# Design review: a nanobody against a ubiquitin-like protein

The target is a metazoan ubiquitin-like protein.

Target sequence: MRSRNIPTNKINLRLILVSGKTKEFLFRPSDSAGDIAQTVFEKWPEDWAEEAVAKAENLRLIYQGRFLQSNVTLRALGLPFGKTTVMHLVLRENLPEPNSQDQRQKSEGGRCSCCSASCCIL

Starting nanobody, numbered sequentially along the chain: QVQLVETGGGLVQAGGSLRLSCATSGFISKYALMGWYRQAPGKERELVASIFSTGVTDYADSVKGRFTISRDNAKNTISLEMNSLKPDDTAVYYCNILNILYLEQSNWGQGTQVTVSS

Backbone model:
């Protein structure tokens, strides 16, 4: 049995899925949220097989109650070396389809019936 | 513009218990990630416990077995039950709610102070 060994020049992320499964990954400070999503997609853990996604772009990272934009680096977040940072990883593949386009096809623009402008304004 | 109000903090002796509550000004979606965070002086804010709207929870190692996060559907609140409190649990505690479908989040509130005396 070994004590935890996190390199002092890397950032350790513990990623948590909606299922509750977790896995730790090491990244460089220069890695962006998009780079992380791609790496996790390519190195998808075996015990996550039932939750696989079709594309890396379907993965979203959540940190401190917000979604990370794909170009945000771990350096920009100021994350500590040698410690574990927790982030949630959610899968966009099960999101509802782009309802705005379907709502526009329904001729109502996704709003209440426009019987009066006050209904739509309020 | 969901607003969050944390309550339930206070001064408690080591080994004691507290229950924190987070009231929201808006409806909690079935696609929500909710969490309790804490920040001690001079330290970064850290995730203590999280719960997806599915009921799936996760806890920081330092609080496993002592803290329980829960959701109260009737009151649109989330709670953190804290047992066997230690002086190291002393911090300001914050809740946060994120709608994972719409990329919306609430702002951080003022938090609630928890102080555990030895």
């Amino acid at each position: 049995m070994r004590s935890r060994n996190i390199p002092t020049n890397k950032i350790n992320l513990r990623l948590i899925l909606v299922s509750g499964k977790t896995k730790e990954f090491l990244f460089r400070p220069s890695d962006s949220a998009g780079d992380i999503a791609q790496t996790v997609f390519e190195k998808w853990p075996e015990d996550w097989a039932e939750e696989a996604v079709a594309k890396a772009e379907n993965l979203r990272l959540i940190y401190q109650g917000r979604f990370l934009q794909s170009n945000v680096t771990l350096r920009a977040l100021g994350l500590p070396f040698g410690k574990t940072t927790v982030m949630h990883l959610v899968l966009r593949e099960n999101l509802p389809e782009p309802n705005s386009q379907d709502q526009r096809q329904k001729s109502e623009g996704g709003r209440c019936s426009c019987c009066s402008a006050s209904c739509c304004i309020l | 513009q969901v607003q969050l109000v944390e309550t339930g903090g206070g001064l408690v002796q080591a080994g004691g218990s507290l229950r924190l509550s987070c009231a929201t000004s808006g409806f909690i979606s079935k696609y929500a990630l909710m969490g309790w965070y804490r920040q001690a002086p001079g330290k970064e804010r850290e995730l203590v416990a999280s719960i997806f709207s599915t009921g799936v929870t996760d806890y920081a190692d330092s609080v496993k077995g002592r803290f329980t996060i829960s959701r109260d559907n009737a009151k649109n609140t989330i709670s953190l039950e804290m047992n066997s409190l230690k002086p190291d649990d002393t911090a300001v505690y914050y809740c946060n709610i994120l709608n994972i479908l719409y990329l919306e989040q609430s702002n951080w509130g003022q938090g609630t102070q928890v102080t555990v005396s030895s």

All structures and outcomes here are computed predictions, and none has been measured.

## CDR1 and CDR3 beside the target's loops

The first trial examines Lys30 to Ser in the binder's CDR1, and predicted binding is enhanced. The lysine has no lasting partner, while the serine just grazes target Asp102. Nearby, binder Ser29 gains a hydrogen bond to that aspartate and binder Tyr31 meets target Leu95, although binder Leu33 and Phe52 lose some packing. The shorter side chain may help by letting the loop settle differently. Ser30 is carried forward.

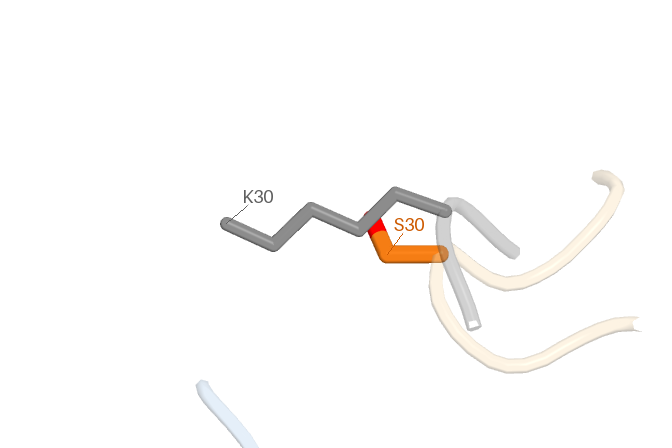
Lys30 to Ser, with the old binder laid onto the new pose, the old side chain in gray and the new in orange; target residues, blue in close-ups, are too distant to be drawn. Each close-up shows one of several predicted models, with close polar atoms joined by dashes; only those that persist from model to model count as bonds in the text.

If Asn99 to Gln and Leu103 to Gly are made together in CDR3, the binder is predicted to bind better. Position 99 gives up a faint contact with target Phe67. Leu103 lies against target Arg60, Phe67 and Arg92, whereas glycine only skims the last two. The binder repositions, restoring the packing of its Leu33 and Phe52 while losing the recent Ser29 and Tyr31 contacts. That exchange may explain the gain, but neither substitution can be credited alone. Both join the incumbent.

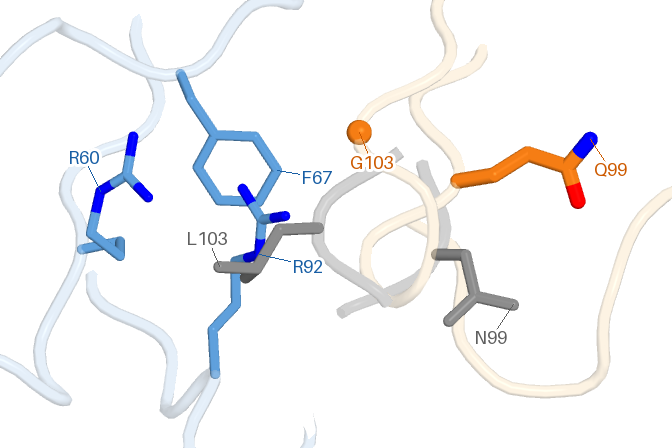
Asn99 to Gln and Leu103 to Gly, with target Arg60, Phe67 and Arg92.

## Around target His88 and Val18

For Ser50 to His in CDR2, predicted binding moves sharply downward. Serine hydrogen-bonds to target His88, and histidine replaces that bond with simple packing. In the altered pose, binder Asp58 loses its salt bridge to target Arg14 and its contact with target Ile16. The ring probably needs more room than this spot offers. The incumbent keeps Ser50.

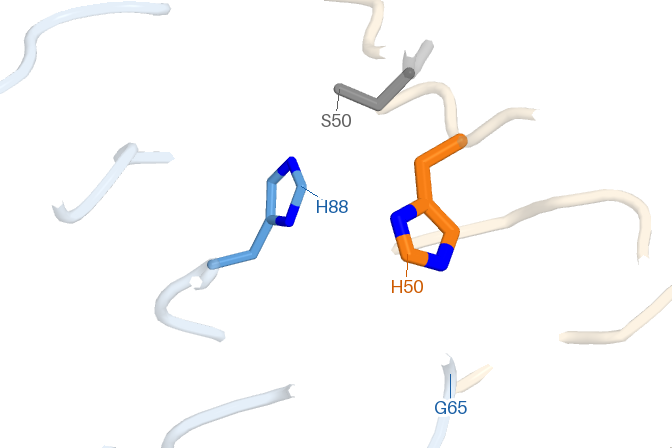
Ser50 to His, with target Gly65 and His88.

With Leu33 to Ile and Phe52 to Met, the binder is expected to bind far less tightly. Position 33 keeps target His88 but loses Ile62. At position 52, methionine retains target Leu17 and Val18 and adds Ile16, but misses His88 and Val90, which the phenyl ring reaches. Binder Ser50 also loses its hydrogen bond. Both replacements are hydrophobic, so shape is the likely problem, though this trial cannot divide the blame. Neither is kept.

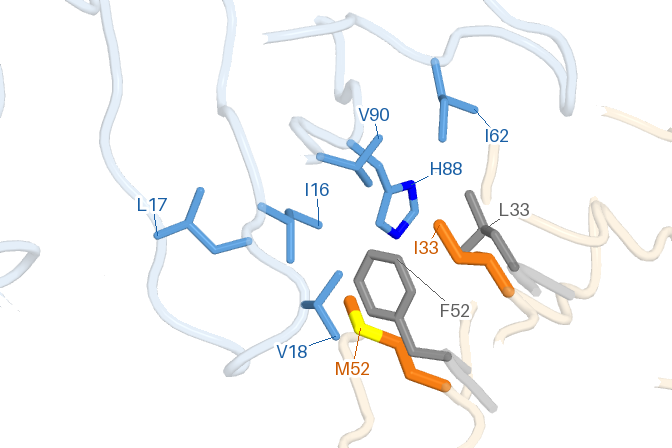
Leu33 to Ile and Phe52 to Met, with target Ile16, Leu17, Val18, Ile62, His88 and Val90.

Here Tyr31 to Leu is examined, and modelled binding is enhanced. The tyrosine rests on target Val18, while the leucine lies against target Leu95. As the binder adjusts, its Ile100 reaches target Ile62 and its Leu101 also meets Leu95. A compact aliphatic side chain may let CDR1 and CDR3 close around the same hydrophobic residue. This design becomes the incumbent.

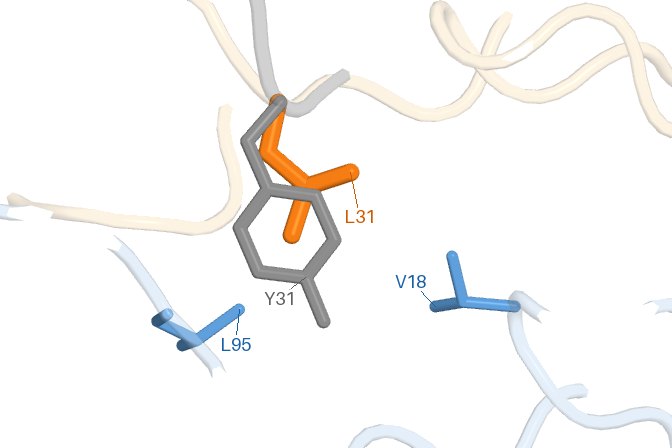
Tyr31 to Leu, with target Val18 and Leu95 and the old binder laid onto the new pose.

If Leu33 to Ile is made alone, the binder is predicted to bind much worse. Contact with target His88 survives, but both position 33 and binder Ile100 lose target Ile62. Isoleucine branches closer to the backbone than leucine and apparently cannot span the same surface. This substitution could account for the earlier paired loss, leaving the effect of Met52 unknown. Leu33 stays.

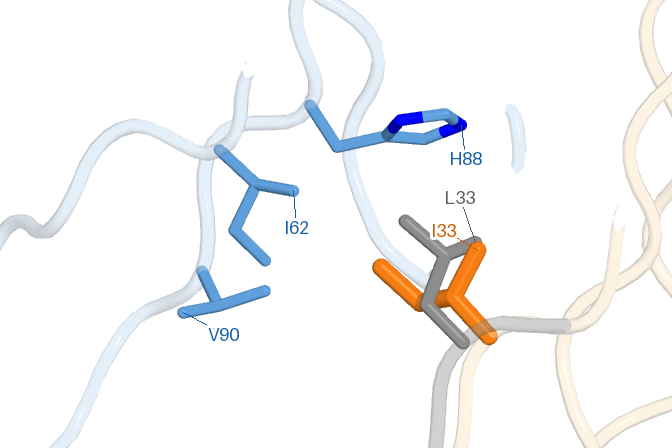
Leu33 to Ile, with target Ile62, His88 and Val90.

For Phe52 to Thr, the predicted direction is steeply downward. Phenylalanine covers target Leu17, Val18, His88 and Val90, whereas threonine reaches only Val18. Binder Thr52 and Thr54 both hydrogen-bond to that valine's backbone, but binder Ser50 and Arg45 lose their bonds to target His88 and Gln64, respectively. The new polar contacts seem a poor exchange for broad aromatic packing, and the substitution is dropped.

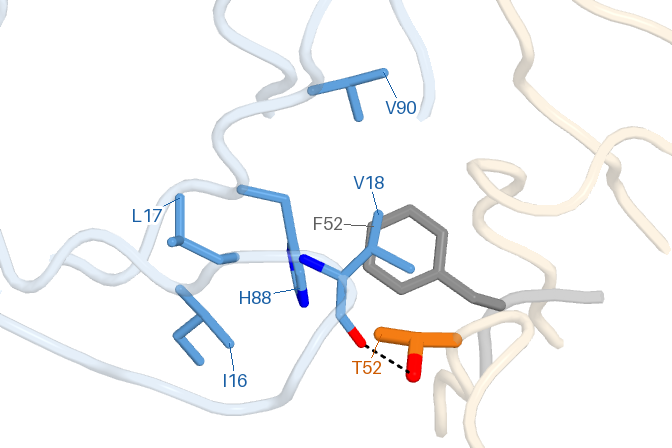
Phe52 to Thr, with target Ile16, Leu17, Val18, His88 and Val90.

## CDR3 and the ring at binder position 52

With Ser106 to Ala, the binder is expected to bind less tightly. Serine hydrogen-bonds to the backbone of target Gly65, while alanine, lacking the hydroxyl, finds no stable partner. The binder also moves, losing a hydrogen bond from its Arg45 to target Gln64 and the salt bridge from its Glu104 to target Arg60. The hydroxyl may help seat the end of CDR3. Ser106 is retained.

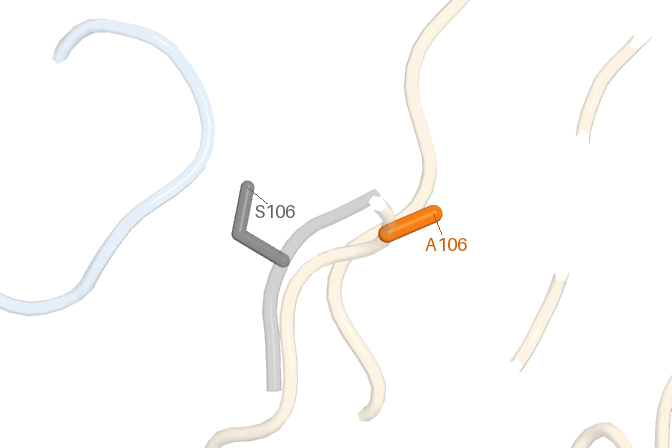
Ser106 to Ala, with the old binder laid onto the new pose and no target residue near enough to draw.

Here Phe27 to Ile and Glu104 to Met are examined together, and predicted binding is essentially unaffected. Position 27 loses a glancing contact with target Gln101. Position 104 loses both the salt bridge to target Arg60 and its packing against target Phe67. Those contacts may be dispensable, or offset as binder Leu31 reaches target Val18 and binder Ile100 gains a backbone hydrogen bond to target Arg92. The incumbent stands.

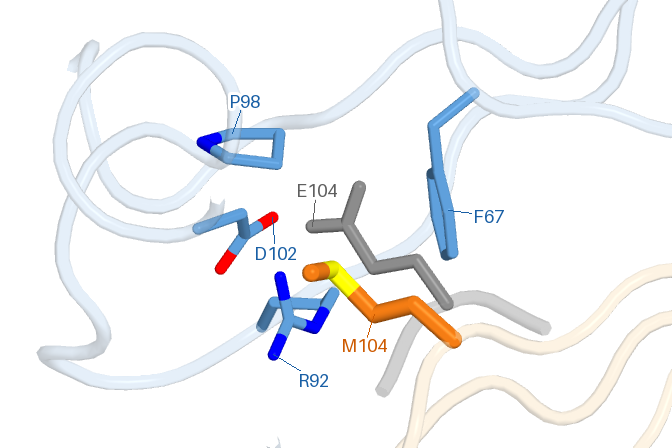
Glu104 to Met, with target Phe67, Arg92, Pro98 and Asp102 and the old binder laid onto the new pose.

If Tyr102 to Gly is made, the binder is predicted to bind about equally well. The tyrosine lies against target Pro98, Asp102 and Arg104, and glycine holds none of them. Removing a whole ring at so little cost suggests that this target loop contributes little, perhaps because it is flexible. The substitution is not adopted.

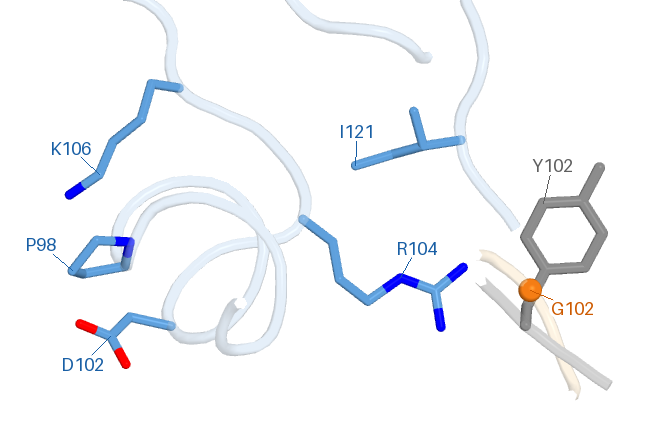
Tyr102 to Gly, with target Pro98, Asp102, Arg104, Lys106 and Ile121.

Phe52 to Tyr sends predicted binding downward. The ring still covers target Leu17, Val18 and His88 but loses Val90, and the adjusted pose brings binder Lys64 near the like-charged target Arg14. The added hydroxyl may fit poorly in this largely hydrophobic patch. The loss is smaller than with threonine, consistent with the ring preserving most of the packing. Phe52 remains.

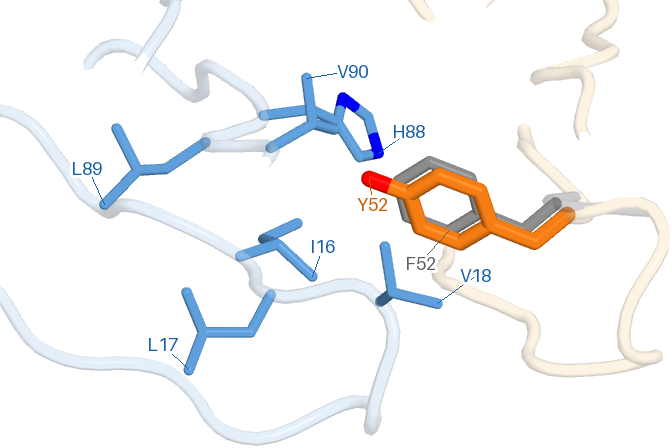
Phe52 to Tyr, with target Ile16, Leu17, Val18, His88, Leu89 and Val90.

With Leu101 to Asp, the binder is expected to bind about as tightly. Leucine touches target Leu95 and Pro98, while aspartate makes no persistent contact. A buried charge would normally be costly, so this position probably has access to solvent. The incumbent is unchanged.

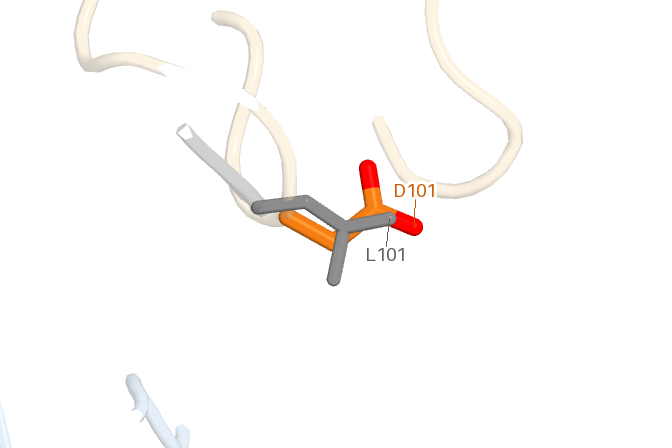
Leu101 to Asp, with the old binder laid onto the new pose and no target residue within drawing range.

Here Leu101 to Ala is examined, and computed binding is again largely unaffected. Alanine only brushes target Leu95 and loses the packing against Pro98. Together with the aspartate result, this suggests that the leucine's contacts add little. Alanine offers no gain and is not carried forward.

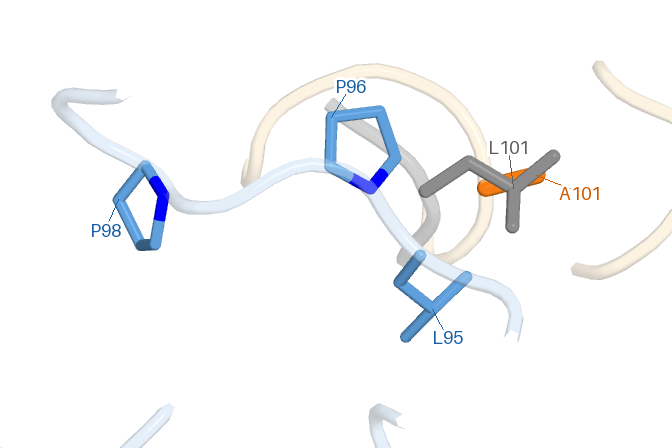
Leu101 to Ala, with target Leu95, Pro96 and Pro98.

## The CDR1 edge

If Ile28 to Pro is made, the binder is predicted to bind far worse. Ile28 has no regular partner on the target, and the variant cannot be placed on the target reliably, so contacts do not explain the result. Proline restricts the backbone and removes an amide hydrogen, which could distort CDR1. The incumbent keeps Ile28.

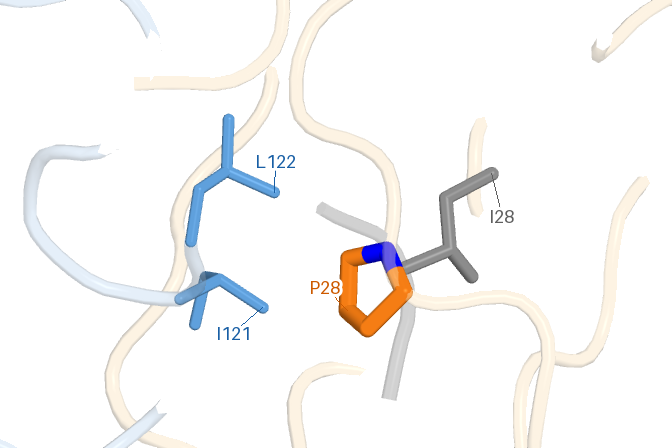
Ile28 to Pro, with the variant laid onto the earlier design's pose and target Ile121 and Leu122 drawn.

For Ser30 to Gly, predicted binding stays roughly level. A light touch on target Pro96 disappears. Across the interface, binder Glu104 leaves target Arg60 and Phe67 and binder Ser106 loses its bond to target Gly65, while binder Leu31 and Gln105 gain target Val18 and Arg66, respectively. The Gly65 bond alone may therefore not explain the Ser106 to Ala result. Ser30 stays.

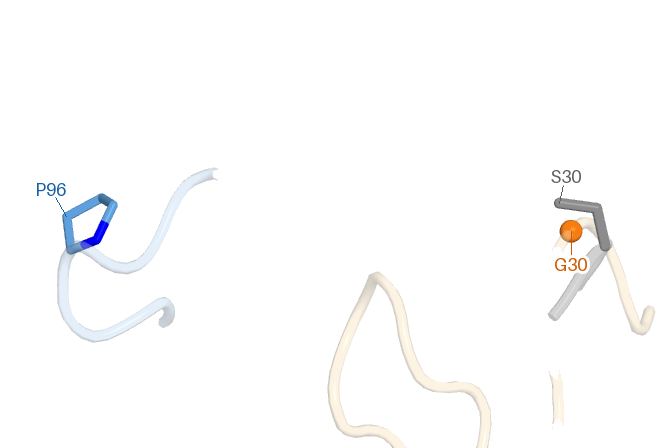
Ser30 to Gly, with target Pro96.

## From target Arg14 across to CDR3

With Asp58 to Met and Gln99 to Trp, the binder is expected to bind much less tightly. Methionine keeps target Ile16 and adds Val86, but cannot form the aspartate's salt bridge to target Arg14. Binder Asp61 pairs with that arginine instead, with the like-charged binder Lys64 close by. Tryptophan loses the glutamine's slight contact with target Phe67 and establishes none of its own. Either the altered charge pairing or the added bulk in CDR3 could be responsible. Both substitutions are discarded.

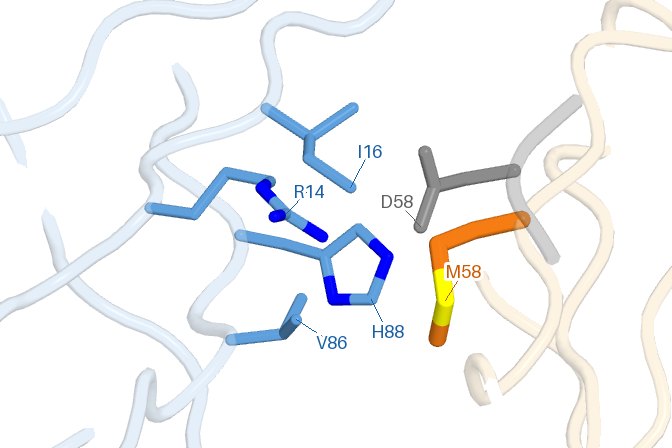
Asp58 to Met, with target Arg14, Ile16, Val86 and His88.

Here Leu33 to Phe and Tyr102 to Asn are examined, and predicted binding is greatly diminished. Phe33 still meets target Ile62 and His88, while Asn102 lets go of target Pro98, Asp102 and Arg104. Elsewhere, binder Phe52 loses target Leu17, binder Ile100 loses target Ile62, and binder Asp61 replaces Asp58 opposite target Arg14. Since position 102 tolerates glycine, crowding by Phe33 is the likelier cause, although it is not tested alone. The incumbent holds.

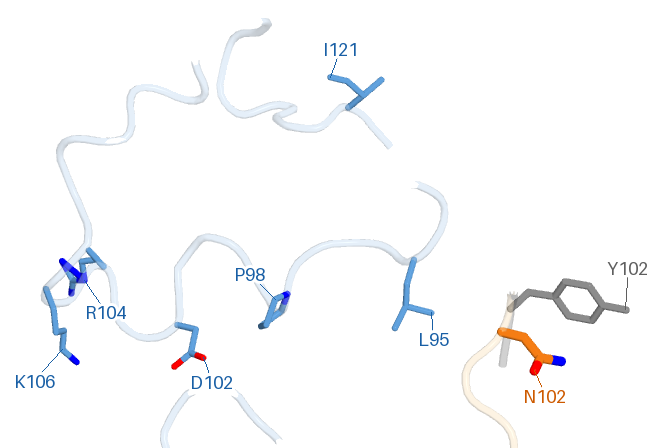
Tyr102 to Asn, with target Leu95, Pro98, Asp102, Arg104, Lys106 and Ile121.

If Ile100 to Gly is made, the binder is predicted to bind much worse. Isoleucine sits among target Ile62, Phe67, Val90 and Leu95, whereas glycine makes only a marginal contact with target Arg92. Binder Glu104 disengages as well. Removing the side chain probably leaves a hydrophobic hollow unfilled and may loosen CDR3. Ile100 is retained.

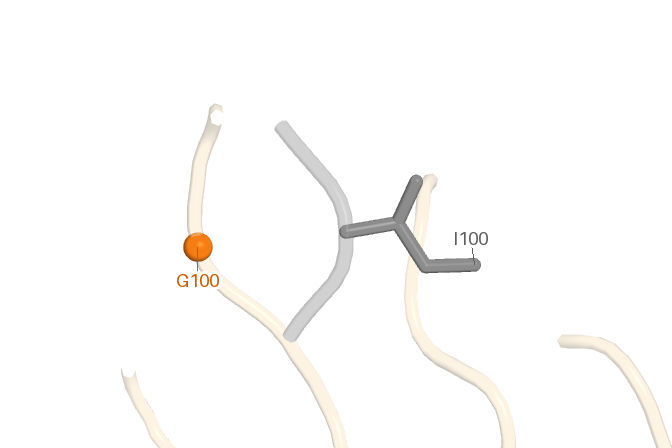
Ile100 to Gly, with the old binder laid onto the new pose and no target residue close enough to show.

For Phe27 to Ile with Ser106 to Ile, the predicted direction is downward. Neither isoleucine engages the target, so the faint contact with target Gln101 and the bond to target Gly65 are lost. As with Ala106, binder Arg45 loses a hydrogen bond and binder Glu104 its salt bridge. That resemblance, and the presence of Ile27 in an earlier neutral pair, point toward position 106 without isolating it. Neither substitution is kept.

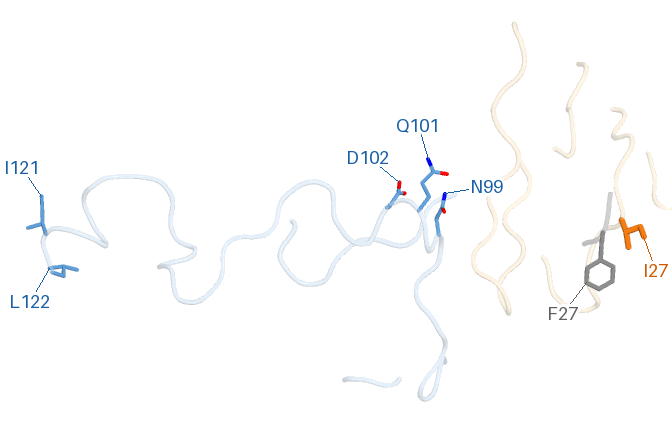
Phe27 to Ile, with target Asn99, Gln101, Asp102, Ile121 and Leu122.

## The whole interface

The best design carries Lys30 to Ser, Tyr31 to Leu, Asn99 to Gln and Leu103 to Gly. It is predicted to bind far better than the starting nanobody, and its interface is modelled with confidence.

Final sequence: QVQLVETGGGLVQAGGSLRLSCATSGFISSLALMGWYRQAPGKERELVASIFSTGVTDYADSVKGRFTISRDNAKNTISLEMNSLKPDDTAVYYCNILQILYGEQSNWGQGTQVTVSS

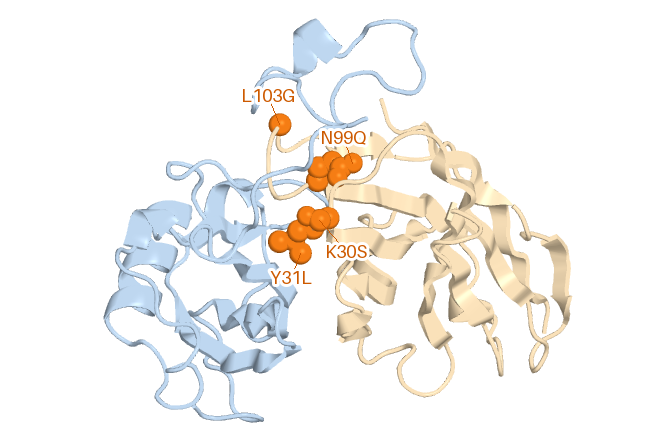
The final complex, with the target in pale blue, the binder in pale orange and side chains that differ from the start as orange spheres.

The predictions favor closely fitted hydrophobic side chains over target Ile62, His88 and Val90: leucine at binder position 33, phenylalanine at 52 and isoleucine at 100. Beside them, they favor a small hydrogen-bonding serine at 50, facing target His88, and another at 106, near target Gly65. Binder Asp58 opposite target Arg14 also appears worth keeping, though the evidence comes from paired substitutions. Binder Tyr37, Arg45, Leu98 and Trp108 line the target loop from Gln64 to Phe67, but their contributions are untested.

Toward the edge of the binder's interface, the predictions favor a small residue at 30, leucine at 31, and Gln99 with Gly103 as a pair. Positions 101 and 102, and probably 104, tolerate change despite their visible contacts. The predictions argue against bulk at 50, isoleucine or probably phenylalanine at 33, removing or hydroxylating the ring at 52, glycine at 100, nonpolar replacements at 106 and proline at 28.